# A nanobody against an antibiotic biosynthesis monooxygenase

## The starting interface

The target is an antibiotic biosynthesis monooxygenase from an unclassified Herbaspirillum, and the sequence used may be a single domain of it. The binder is a nanobody, a single antibody domain that reaches its target mainly through three loops, CDR1, CDR2 and CDR3. Structures and binding labels alike are computed here, not measured in any experiment.

Target sequence: MSSSSASSTSAVVFRVDKFVVPAASLDAFITRLRYVHAILVDLPGSVQRHILSQIGGDGEFNVVTFLEWADIDAMTAAVTHVQKRFAEDGFDPKKMVADLGIRADQGFYQKA

Starting design: EVQLVESGGGLVQAGGSLRLSCVASGITFKRSLMAWYRQPPGNERDWVATIARRFEYLADSVKGRFTVSRDNAKNTLYLQMNSLEPEDTATYYCWDFNENIWGQGTLVTVSS

This is the structural model for those sequences.
Amino acid sequence: MSSSSASSTSAVVFRVDKFVVPAASLDAFITRLRYVHAILVDLPGSVQRHILSQIGGDGEFNVVTFLEWADIDAMTAAVTHVQKRFAEDGFDPKKMVADLGIRADQGFYQKA
Amino acid sequence: EVQLVESGGGLVQAGGSLRLSCVASGITFKRSLMAWYRQPPGNERDWVATIARRFEYLADSVKGRFTVSRDNAKNTLYLQMNSLEPEDTATYYCWDFNENIWGQGTLVTVSS
Repeated sequence: MSSSSASSTSAVVFRVDKFVVPAASLDAFITRLRYVHAILVDLPGSVQRHILSQIGGDGEFNVVTFLEWADIDAMTAAVTHVQKRFAEDGFDPKKMVADLGIRADQGFYQKA
Repeated sequence: EVQLVESGGGLVQAGGSLRLSCVASGITFKRSLMAWYRQPPGNERDWVATIARRFEYLADSVKGRFTVSRDNAKNTLYLQMNSLEPEDTATYYCWDFNENIWGQGTLVTVSS
């Protein structure tokens, strides 16, 4: 009869992935990111999408993707949708990252 | 190698309860964003619940009846299902957002 503690109602959530992309891999990777973001633009709850290239500073990540979702449900649904599209295309994102020599830092965030 | 193994499914009468488990191996479990999904017969997978490091999110259809929790010492994700309805009949899967992998699923059948 006990339940686990409930947490706050989901507000906007963010997925911010940061990458160290070798120069030789950059065009192929950005092309793939643009394709994925084109899928995302029409999905319910997609609020913002950015593919960012480093233009200065001492940070190690030369590419960052920024996705804002209306809530966790929207983000979860988007992950499912994209995974289905990748399966239909025969695309393995982990293999691409490994083959291109990319190091990724995946993160999920909410406003502080 | 990362693996997710669900268990705890079975046949239960409407109004009953079940507790599902998802044991993870080969991952850093405590930092993972993980979810439960379900696939009703003949339908697509639907999101049920997501557990983050400090928060839990539940689909509207299961709020008040289901809870999600984790035990980091056992690398195990739980779904406590109470007040089960025939509409809850489905194969239940756990999903790891960080590794993009599914478990094999565990069948829950709720009889009227």

Residues are numbered sequentially along each chain, so binder numbers may differ from standard antibody schemes.

In the starting model, the binder sits over a target helix containing Ile72, Thr76, Val79 and Gln83, with target Phe108 and Gln110 close by. From CDR1, binder Leu33 rests against Phe108. From CDR2, Thr50 and Tyr57 contact Ile72, Tyr57 also hydrogen-bonds to Gln110, and Phe55 lies against Gln110. From CDR3, Trp95 covers Val79 and Gln83, while Phe97 touches Thr76, Val79 and Phe108. The backbone of Glu99 hydrogen-bonds to Lys94. Framework residues contribute too: Tyr37 and Trp47 meet Thr76, Glu44 forms a salt bridge with Lys84, and Trp102 touches Gln83.

## CDR2 beside Ile72 and Gln110

Here F55L together with Y57E is predicted to lower binding. Both positions are in CDR2. In the parent sequence, Phe55 lies against target Gln110, and Tyr57 covers Ile72 while hydrogen-bonding to Gln110. The mutant's model gives no dependable placement for either new side chain. One plausible cost is the loss of Tyr57's aromatic surface over Ile72, since glutamate is charged, but the pair cannot be separated. The parent sequence stays unchanged.

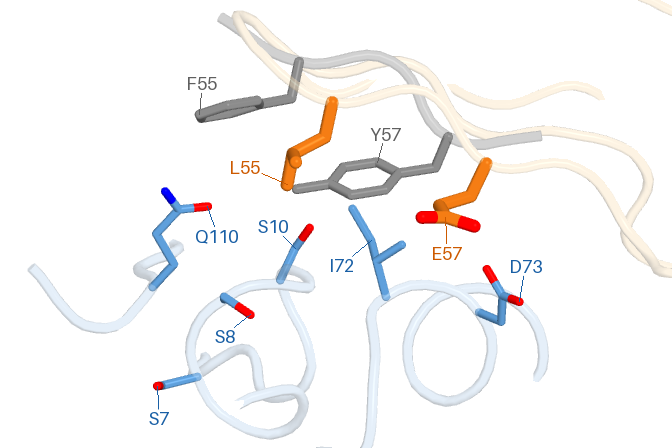
Close-up of F55L and Y57E, with the old side chains gray, the new ones orange and the target's residues blue, showing Ser7, Ser8, Ser10, Ile72, Asp73 and Gln110. The close-ups each come from a single predicted structure, whose polar contacts are dashed; only those that persist from model to model count as bonds in the text.

Put simply, E56L with Y57K is expected to make this binder stick to the target just as before. Glu56 only grazes target Ser5, Ala6 and Ser7, and Leu56 finds no lasting contact. Lys57 gives up Tyr57's contact with Ile72 and its hydrogen bond to Gln110. In the new model, the neighboring Phe55 reaches Ile72, which may offset part of that loss. Neither mutation is kept.

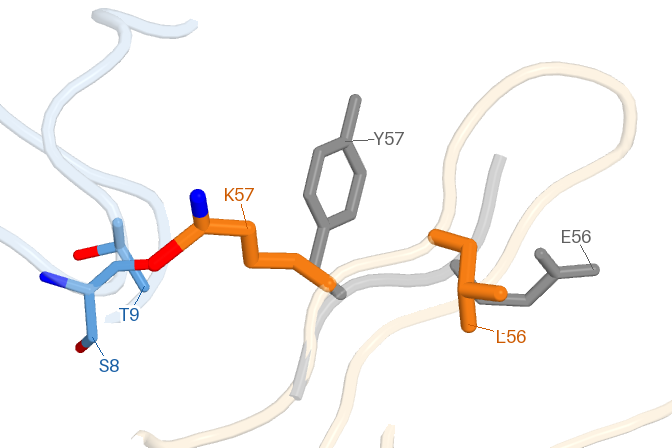
Close-up of E56L and Y57K, with the old binder laid onto the new pose and target residues Ser8 and Thr9 drawn.

It seems that Y57D and E99Q, when placed together in the parent sequence, are unfavorable to predicted binding. Tyr57 begins with its Ile72 contact and Gln110 hydrogen bond; Glu99, in CDR3, begins with a backbone hydrogen bond to Lys94. The model is unsure where the mutant sits, so neither replacement has a trustworthy contact to report. Aspartate is small and charged, and probably a poor substitute for tyrosine against Ile72. The share owed to E99Q is unknown, and the parent sequence stands.

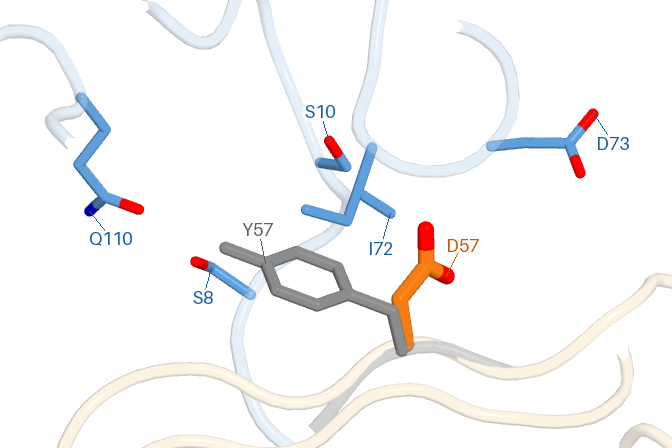
Close-up of Y57D, with the variant laid onto the earlier design's pose and target residues Ser8, Ser10, Ile72, Asp73 and Gln110 drawn.

## CDR1, CDR3 and the CDR2 tip

With L33F and W95S, binding is predicted to weaken. Leu33, in CDR1, rests against target Phe108, and Trp95, in CDR3, covers Val79 and Gln83. No reliable pose emerges for the mutant. Serine is far smaller than tryptophan and polar, so it probably leaves Val79 poorly covered. That makes W95S a reasonable suspect, though L33F came with it. Both are dropped.

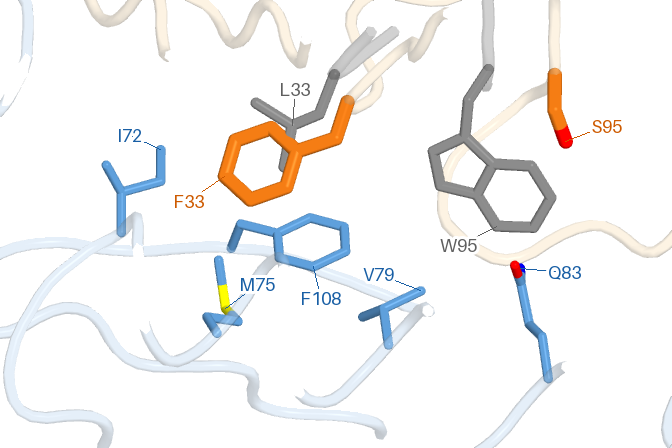
Close-up of L33F and W95S, with target residues Ile72, Met75, Val79, Gln83 and Phe108 drawn.

Quick pass on W95N with E99K: the pair seems to hurt predicted binding. Trp95 again starts against Val79 and Gln83, and Glu99 starts with its backbone hydrogen bond to Lys94. The contacts of Asn95 and Lys99 cannot be read with any confidence. As with serine, asparagine lacks tryptophan's broad aromatic surface, which may be the main cost. Lys99 also changes the charge near Lys94, so the blame stays shared. The parent sequence is unchanged.

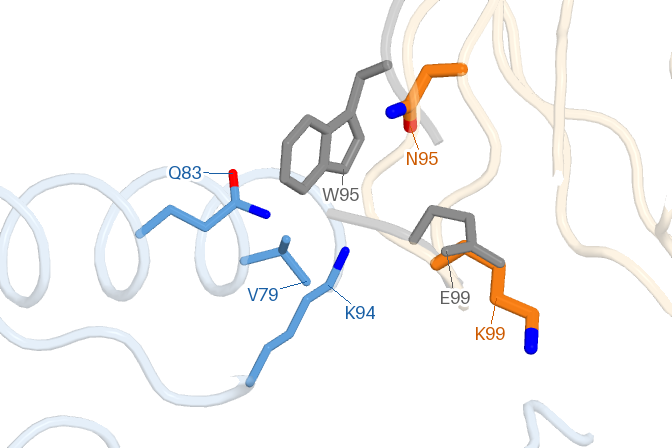
Close-up of W95N and E99K, with target residues Val79, Gln83 and Lys94 drawn.

Here R54G with F55I is predicted to lower binding. Arg54 has no lasting target contact in the parent sequence, whereas Phe55 beside it lies against Gln110. The mutant has no well-defined pose, so the fate of that contact is unclear. The contacts do not explain the drop, nor do they show which mutation matters more. Neither is carried forward.

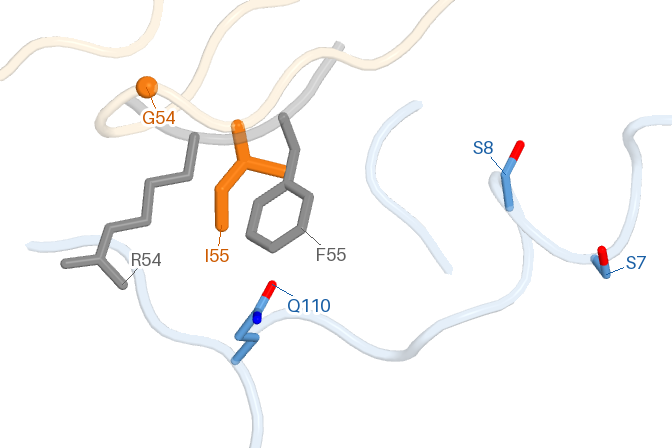
Close-up of R54G and F55I, with target residues Ser7, Ser8 and Gln110 drawn.

## Positions 57 and 100

Put simply, Y57E with N100E is predicted to make this binder stick to the target more tightly. The whole pose shifts. Tyr57 loses its Ile72 and Gln110 contacts, but Glu57 settles against target Ser10, and its side chain hydrogen-bonds to the backbone of Ala11. In CDR3, Asn100 had only grazed Gln83 and Lys94. Glu100 forms a salt bridge with Arg15, touches Val79 and makes a backbone hydrogen bond to Gln83. Binder Trp102 also reaches Thr76.

The likeliest reason is charge: an acid at position 100 suits a basic arginine. Y57E also appeared in a weaker mutant beside F55L, so its effect seems to depend on its surroundings. Both mutations enter the parent sequence.

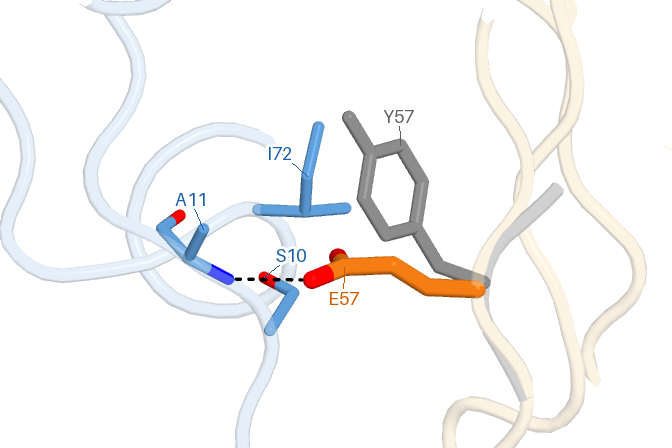
Close-up of Y57E, with the old binder laid onto the new pose and target residues Ser10, Ala11 and Ile72 drawn.

## CDR3 over Phe108 and the CDR2 edge

It seems that F97Q and N98F, when placed in the parent sequence, are strongly unfavorable to predicted binding. In the shifted pose, Phe97 touches Ile72, Met75 and Phe108, a largely greasy patch. Asn98 hydrogen-bonds to Gln106 through both backbone and side chain, and also touches Phe108. The mutant's pose is too uncertain to show what replaces these contacts. Glutamine is polar and probably suits the greasy patch poorly, but N98F may add to the large loss. Both are dropped.

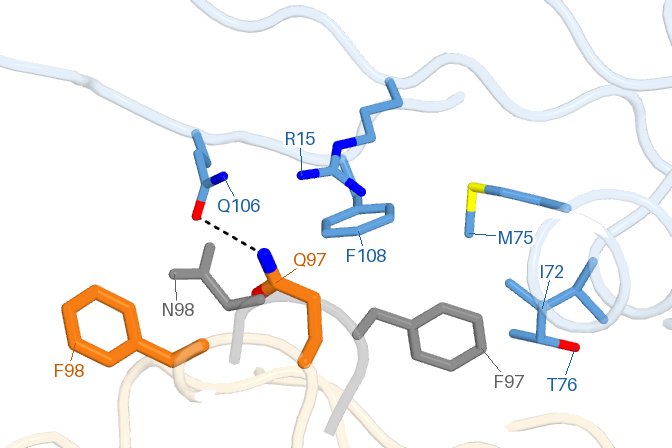
Close-up of F97Q and N98F, with target residues Arg15, Ile72, Met75, Thr76, Gln106 and Phe108 drawn.

With F55R and N98T, predicted binding holds steady. Arg55 keeps the contact with Gln110 that Phe55 had. Thr98 keeps the backbone hydrogen bond to Gln106 and rests against that residue, but loses the side-chain hydrogen bond and the contact with Phe108. Leu33 adds a contact with Ile72, which may help balance the account. The parent sequence stays as it is.

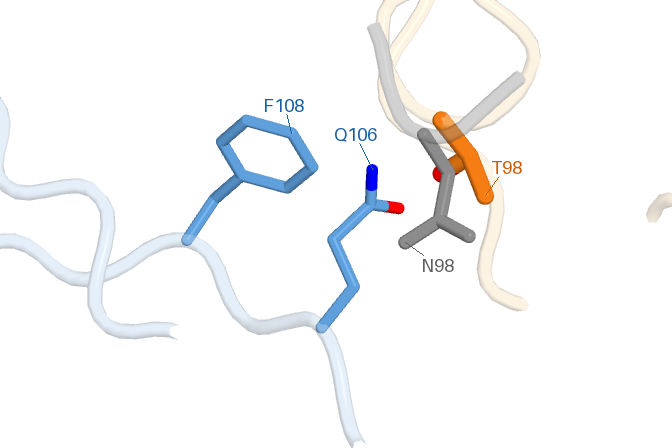
Close-up of N98T, with target residues Gln106 and Phe108 drawn.

Quick pass on F55L with E57V: the pair seems binding-neutral by prediction. Leu55 still lies against Gln110, as Phe55 does. Val57 only skims Thr9 and Ser10, and being nonpolar it cannot replace Glu57's hydrogen bond to the backbone of Ala11. A new hydrogen bond from binder Lys63 to Thr9 may compensate. Neither mutation is kept.

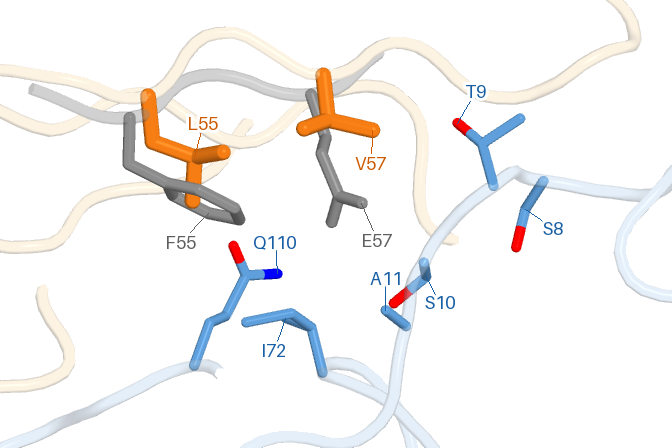
Close-up of F55L and E57V, with target residues Ser8, Thr9, Ser10, Ala11, Ile72 and Gln110 drawn.

Here E57D with F97D is predicted to lower binding by a wide margin. Glu57 starts against Ser10 with its hydrogen bond to Ala11's backbone, and Phe97 starts on Ile72, Met75 and Phe108. The model cannot place the mutant securely. E57D keeps the charge and shortens the side chain, whereas F97D puts a charge where an aromatic ring met greasy neighbors. The second change looks the more damaging, though the two were not tried apart. The parent sequence remains.

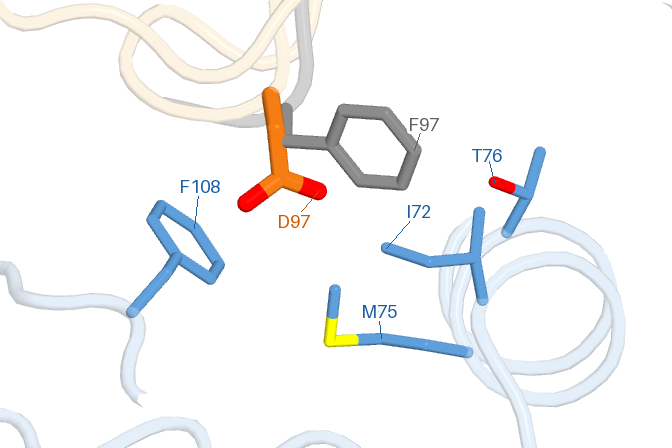
Close-up of F97D, with the variant laid onto the earlier design's pose and target residues Ile72, Met75, Thr76 and Phe108 drawn.

## CDR3 facing Arg15

Put simply, E57V with E100Q is predicted to make this binder stick to the target less tightly. Val57 merely skims Ala6 and Ser8, losing the Ser10 contact and the hydrogen bond to Ala11. Gln100 still touches Val79 and keeps its backbone hydrogen bond to Gln83, but the salt bridge with Arg15 is gone because glutamine is uncharged. Asn98 also loses its backbone hydrogen bond to Gln106. E57V was tolerated beside F55L, which points some suspicion at E100Q without proving it. Both are dropped.

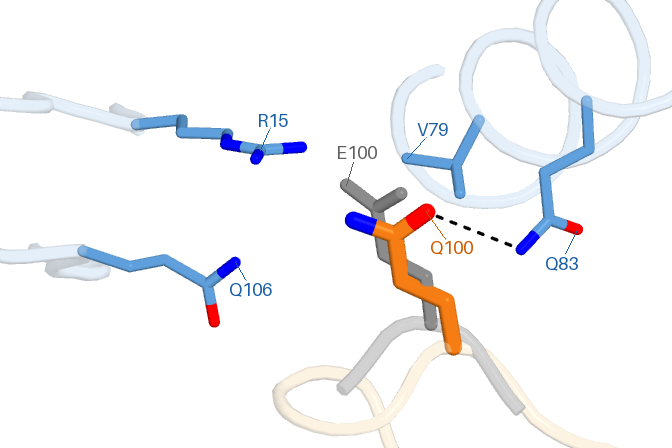
Close-up of E100Q, with target residues Arg15, Val79, Gln83 and Gln106 drawn.

It seems that E57Q and E100Y, when placed in the parent sequence, are unfavorable to predicted binding. Gln57 stays against Ser10 but loses the hydrogen bond to Ala11's backbone. Tyr100 gains plenty: hydrogen bonds to Arg15 and Gln106, and contact with Arg15, Val79 and Gln83. Yet it gives up the salt bridge and the backbone hydrogen bond to Gln83. Elsewhere, Tyr37 loses a hydrogen bond to Asp73, and Asn98 loses its backbone bond to Gln106 and its contact with Phe108. More contact at position 100 may not repay the lost charge pairing and these knock-on losses. The parent sequence stands.

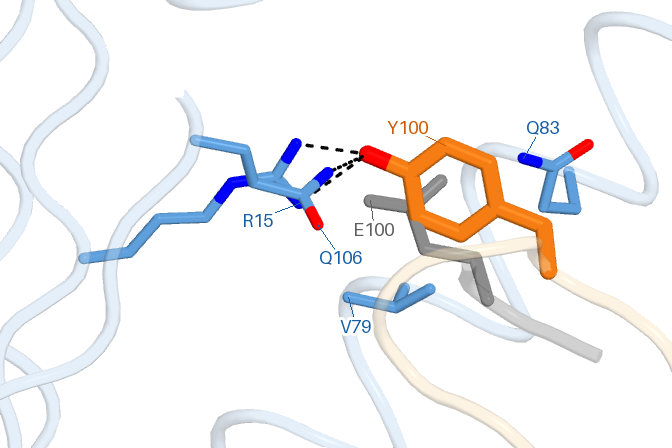
Close-up of E100Y, with target residues Arg15, Val79, Gln83 and Gln106 drawn.

## CDR1 and CDR3 around Phe108

With L33F and E99A, predicted binding holds steady. Phe33 spreads over Ile72, Met75 and Phe108, where Leu33 touched only Phe108. Against that, Ala99 cannot make the salt bridge that Glu99 has with Lys94 in this parent sequence, and Asn98 loses its contact with Phe108. The larger aromatic contact plausibly pays for the lost charge pair. Neither mutation is carried forward.

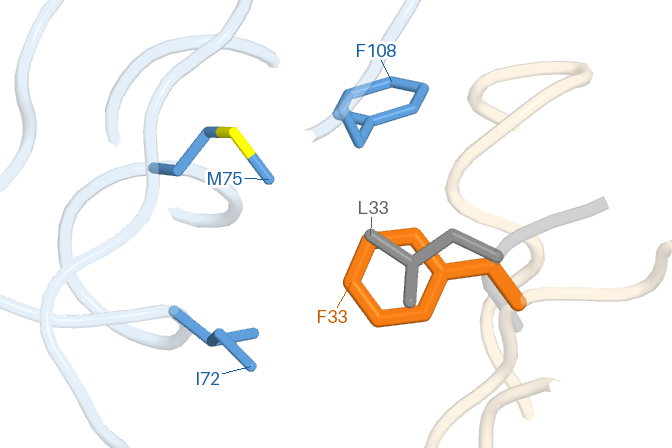
Close-up of L33F, with target residues Ile72, Met75 and Phe108 drawn.

Quick pass on F97D with N98Y: the pair seems to hurt predicted binding badly. Phe97 starts on Ile72, Met75 and Phe108; Asn98 starts with its two hydrogen bonds to Gln106 and its contact with Phe108. No pose can be trusted for the replacements. A charged aspartate is again a likely mismatch for the greasy patch, while the effect of Tyr98 stays hidden behind it. The parent sequence is unchanged.

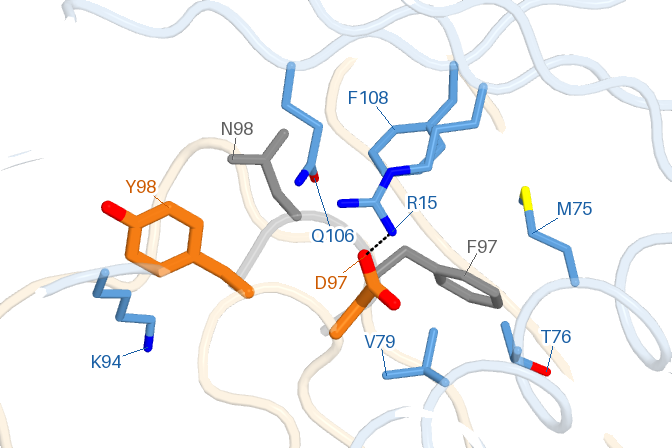
Close-up of F97D and N98Y, with target residues Arg15, Met75, Thr76, Val79, Lys94, Gln106 and Phe108 drawn.

## The CDR2 tip and the CDR3 center

Here A52G with F55R is predicted to raise binding. Position 52, in CDR2, has no lasting target contact before or after. Phe55 had only Gln110 to lean on. Arg55's side chain hydrogen-bonds to the backbone of Ala11 and Val12 and rests against Ala11 and Ile72, while the backbone of Arg54 gains a hydrogen bond to Gln110. Arginine's polar, charged end probably suits the exposed backbone better than phenylalanine does. F55R was neutral beside N98T, so A52G may matter indirectly. Both mutations join the parent sequence.

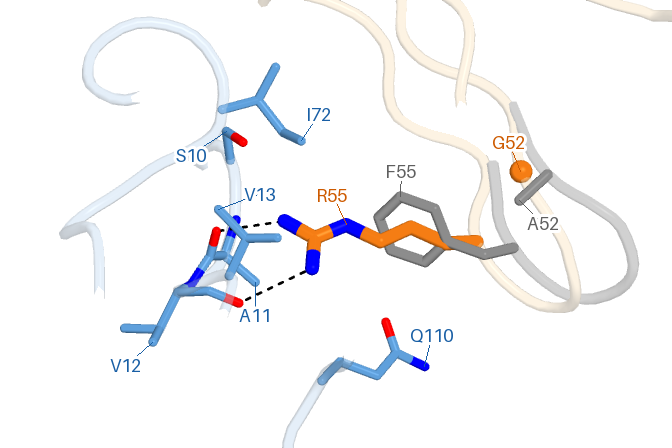
Close-up of A52G and F55R, with target residues Ser10, Ala11, Val12, Val13, Ile72 and Gln110 drawn.

Put simply, F97S with E100I is predicted to make this binder stick to the target far less tightly. Phe97 now touches Ile72, Met75, Thr76 and Phe108, and Glu100 holds its salt bridge with Arg15, its contact with Val79 and its backbone hydrogen bond to Gln83. The mutant's placement is unreliable. Serine is too small and polar to replace the ring, and isoleucine has no charge for Arg15, so both changes may contribute. Neither is kept.

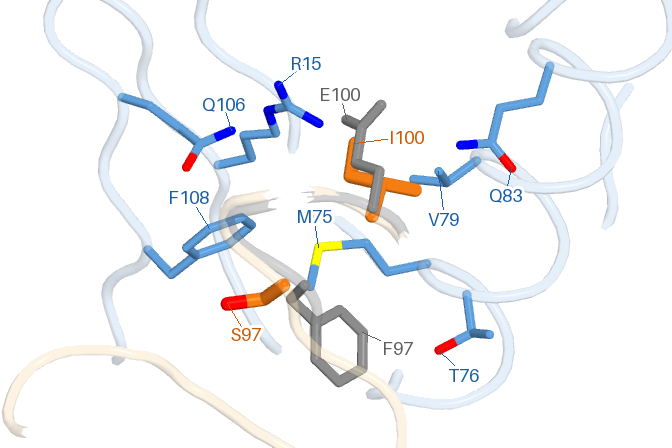
Close-up of F97S and E100I, with the variant laid onto the earlier design's pose and target residues Arg15, Met75, Thr76, Val79, Gln83, Gln106 and Phe108 drawn.

It seems that E56L and N98L, when placed in the parent sequence, are favorable to predicted binding. Position 56 makes no lasting target contact with either residue. Leu98 gives up both of Asn98's hydrogen bonds to Gln106 and keeps only the contact with Phe108. A nonpolar side chain plausibly suits that aromatic neighbor better than asparagine does, though E56L could contribute in a way the contacts do not show. Both mutations are carried forward.

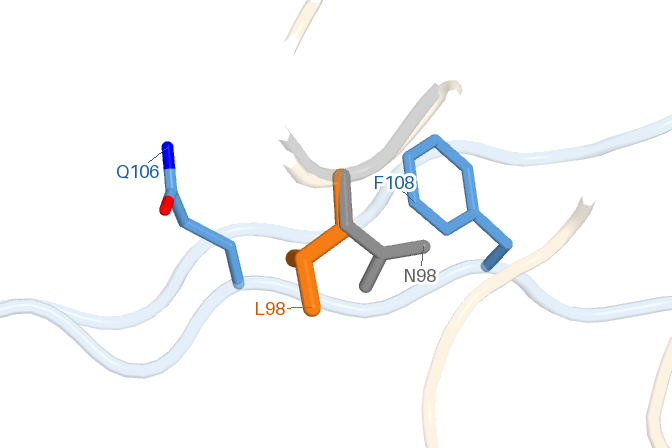
Close-up of N98L, with target residues Gln106 and Phe108 drawn.

With R31K and R55L, binding is predicted to weaken. Position 31, in CDR1, lacks a lasting target contact before and after. Arg55 has much to lose: side-chain hydrogen bonds to the backbone of Ala11 and Val12, another to Gln110, and contact with Ala11 and Ile72. Leu55 only brushes Ile72 and Gln110, and Arg54's backbone bond to Gln110 disappears as well. Leucine cannot form arginine's side-chain hydrogen bonds, the likeliest reason for the drop. The parent sequence stands.

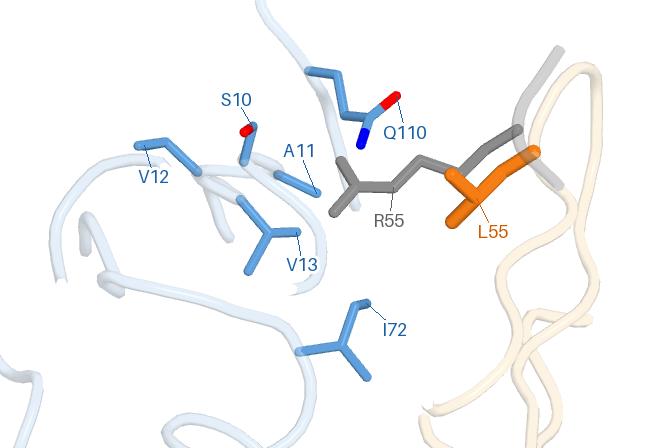
Close-up of R55L, with target residues Ser10, Ala11, Val12, Val13, Ile72 and Gln110 drawn.

## The finished interface

The best design carries A52G, F55R, E56L, Y57E, N98L and N100E. It is predicted to bind far better than the starting design, and its modelled interface is confident.

Final design: EVQLVESGGGLVQAGGSLRLSCVASGITFKRSLMAWYRQPPGNERDWVATIGRRRLELADSVKGRFTVSRDNAKNTLYLQMNSLEPEDTATYYCWDFLEEIWGQGTLVTVSS

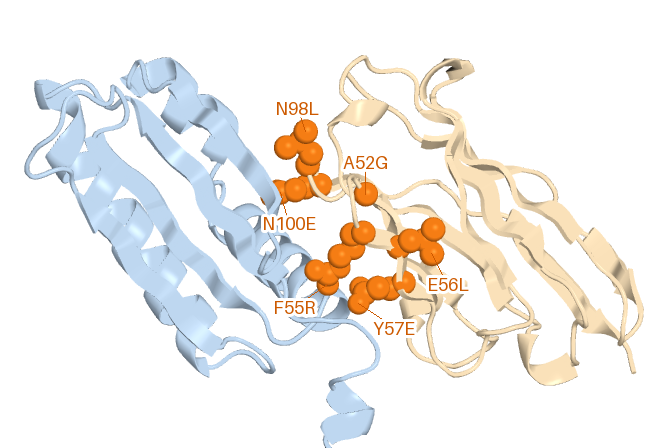
The whole final complex, with the target pale blue, the binder pale orange and the side chains that differ from the start shown as orange spheres.

## What this target wants from a binder

The predictions favor a greasy, aromatic center with charged and polar contacts around it. Phe97 is the clearest anchor, set against Ile72, Met75, Thr76 and Phe108. Every mutant that replaces it, with glutamine, aspartate or serine, is predicted to be far worse. Each carried a second mutation, but the pattern favors keeping an aromatic residue there and avoiding small, polar or charged ones.

Trp95 also looks worth keeping over Val79, since both mutants with a small polar residue there fare worse, again in company. Leu98 suits Phe108, although its gain arrived with E56L. Position 33 accepts leucine, and phenylalanine was neutral in one pairing.

Near Arg15, position 100 favors an acid. Replacements without a negative charge all appear in weaker mutants, even when tyrosine adds contacts, though none was tested alone. At position 55, arginine fits the backbone of Ala11 and Val12, and its benefit appeared alongside A52G. Leucine was tolerated in place of phenylalanine in one setting, but looks costly once arginine's hydrogen bonds are established.

Position 57 is more forgiving. Glutamate can reach Ser10 and the backbone of Ala11, yet its value depends on its partners, and valine was neutral in one pairing. The salt bridge from Glu99 to Lys94 appears dispensable when Phe33 is present. Overall, the predictions favor protecting the aromatic center first, then matching charge at Arg15 and hydrogen bonds along Ala11 and Val12.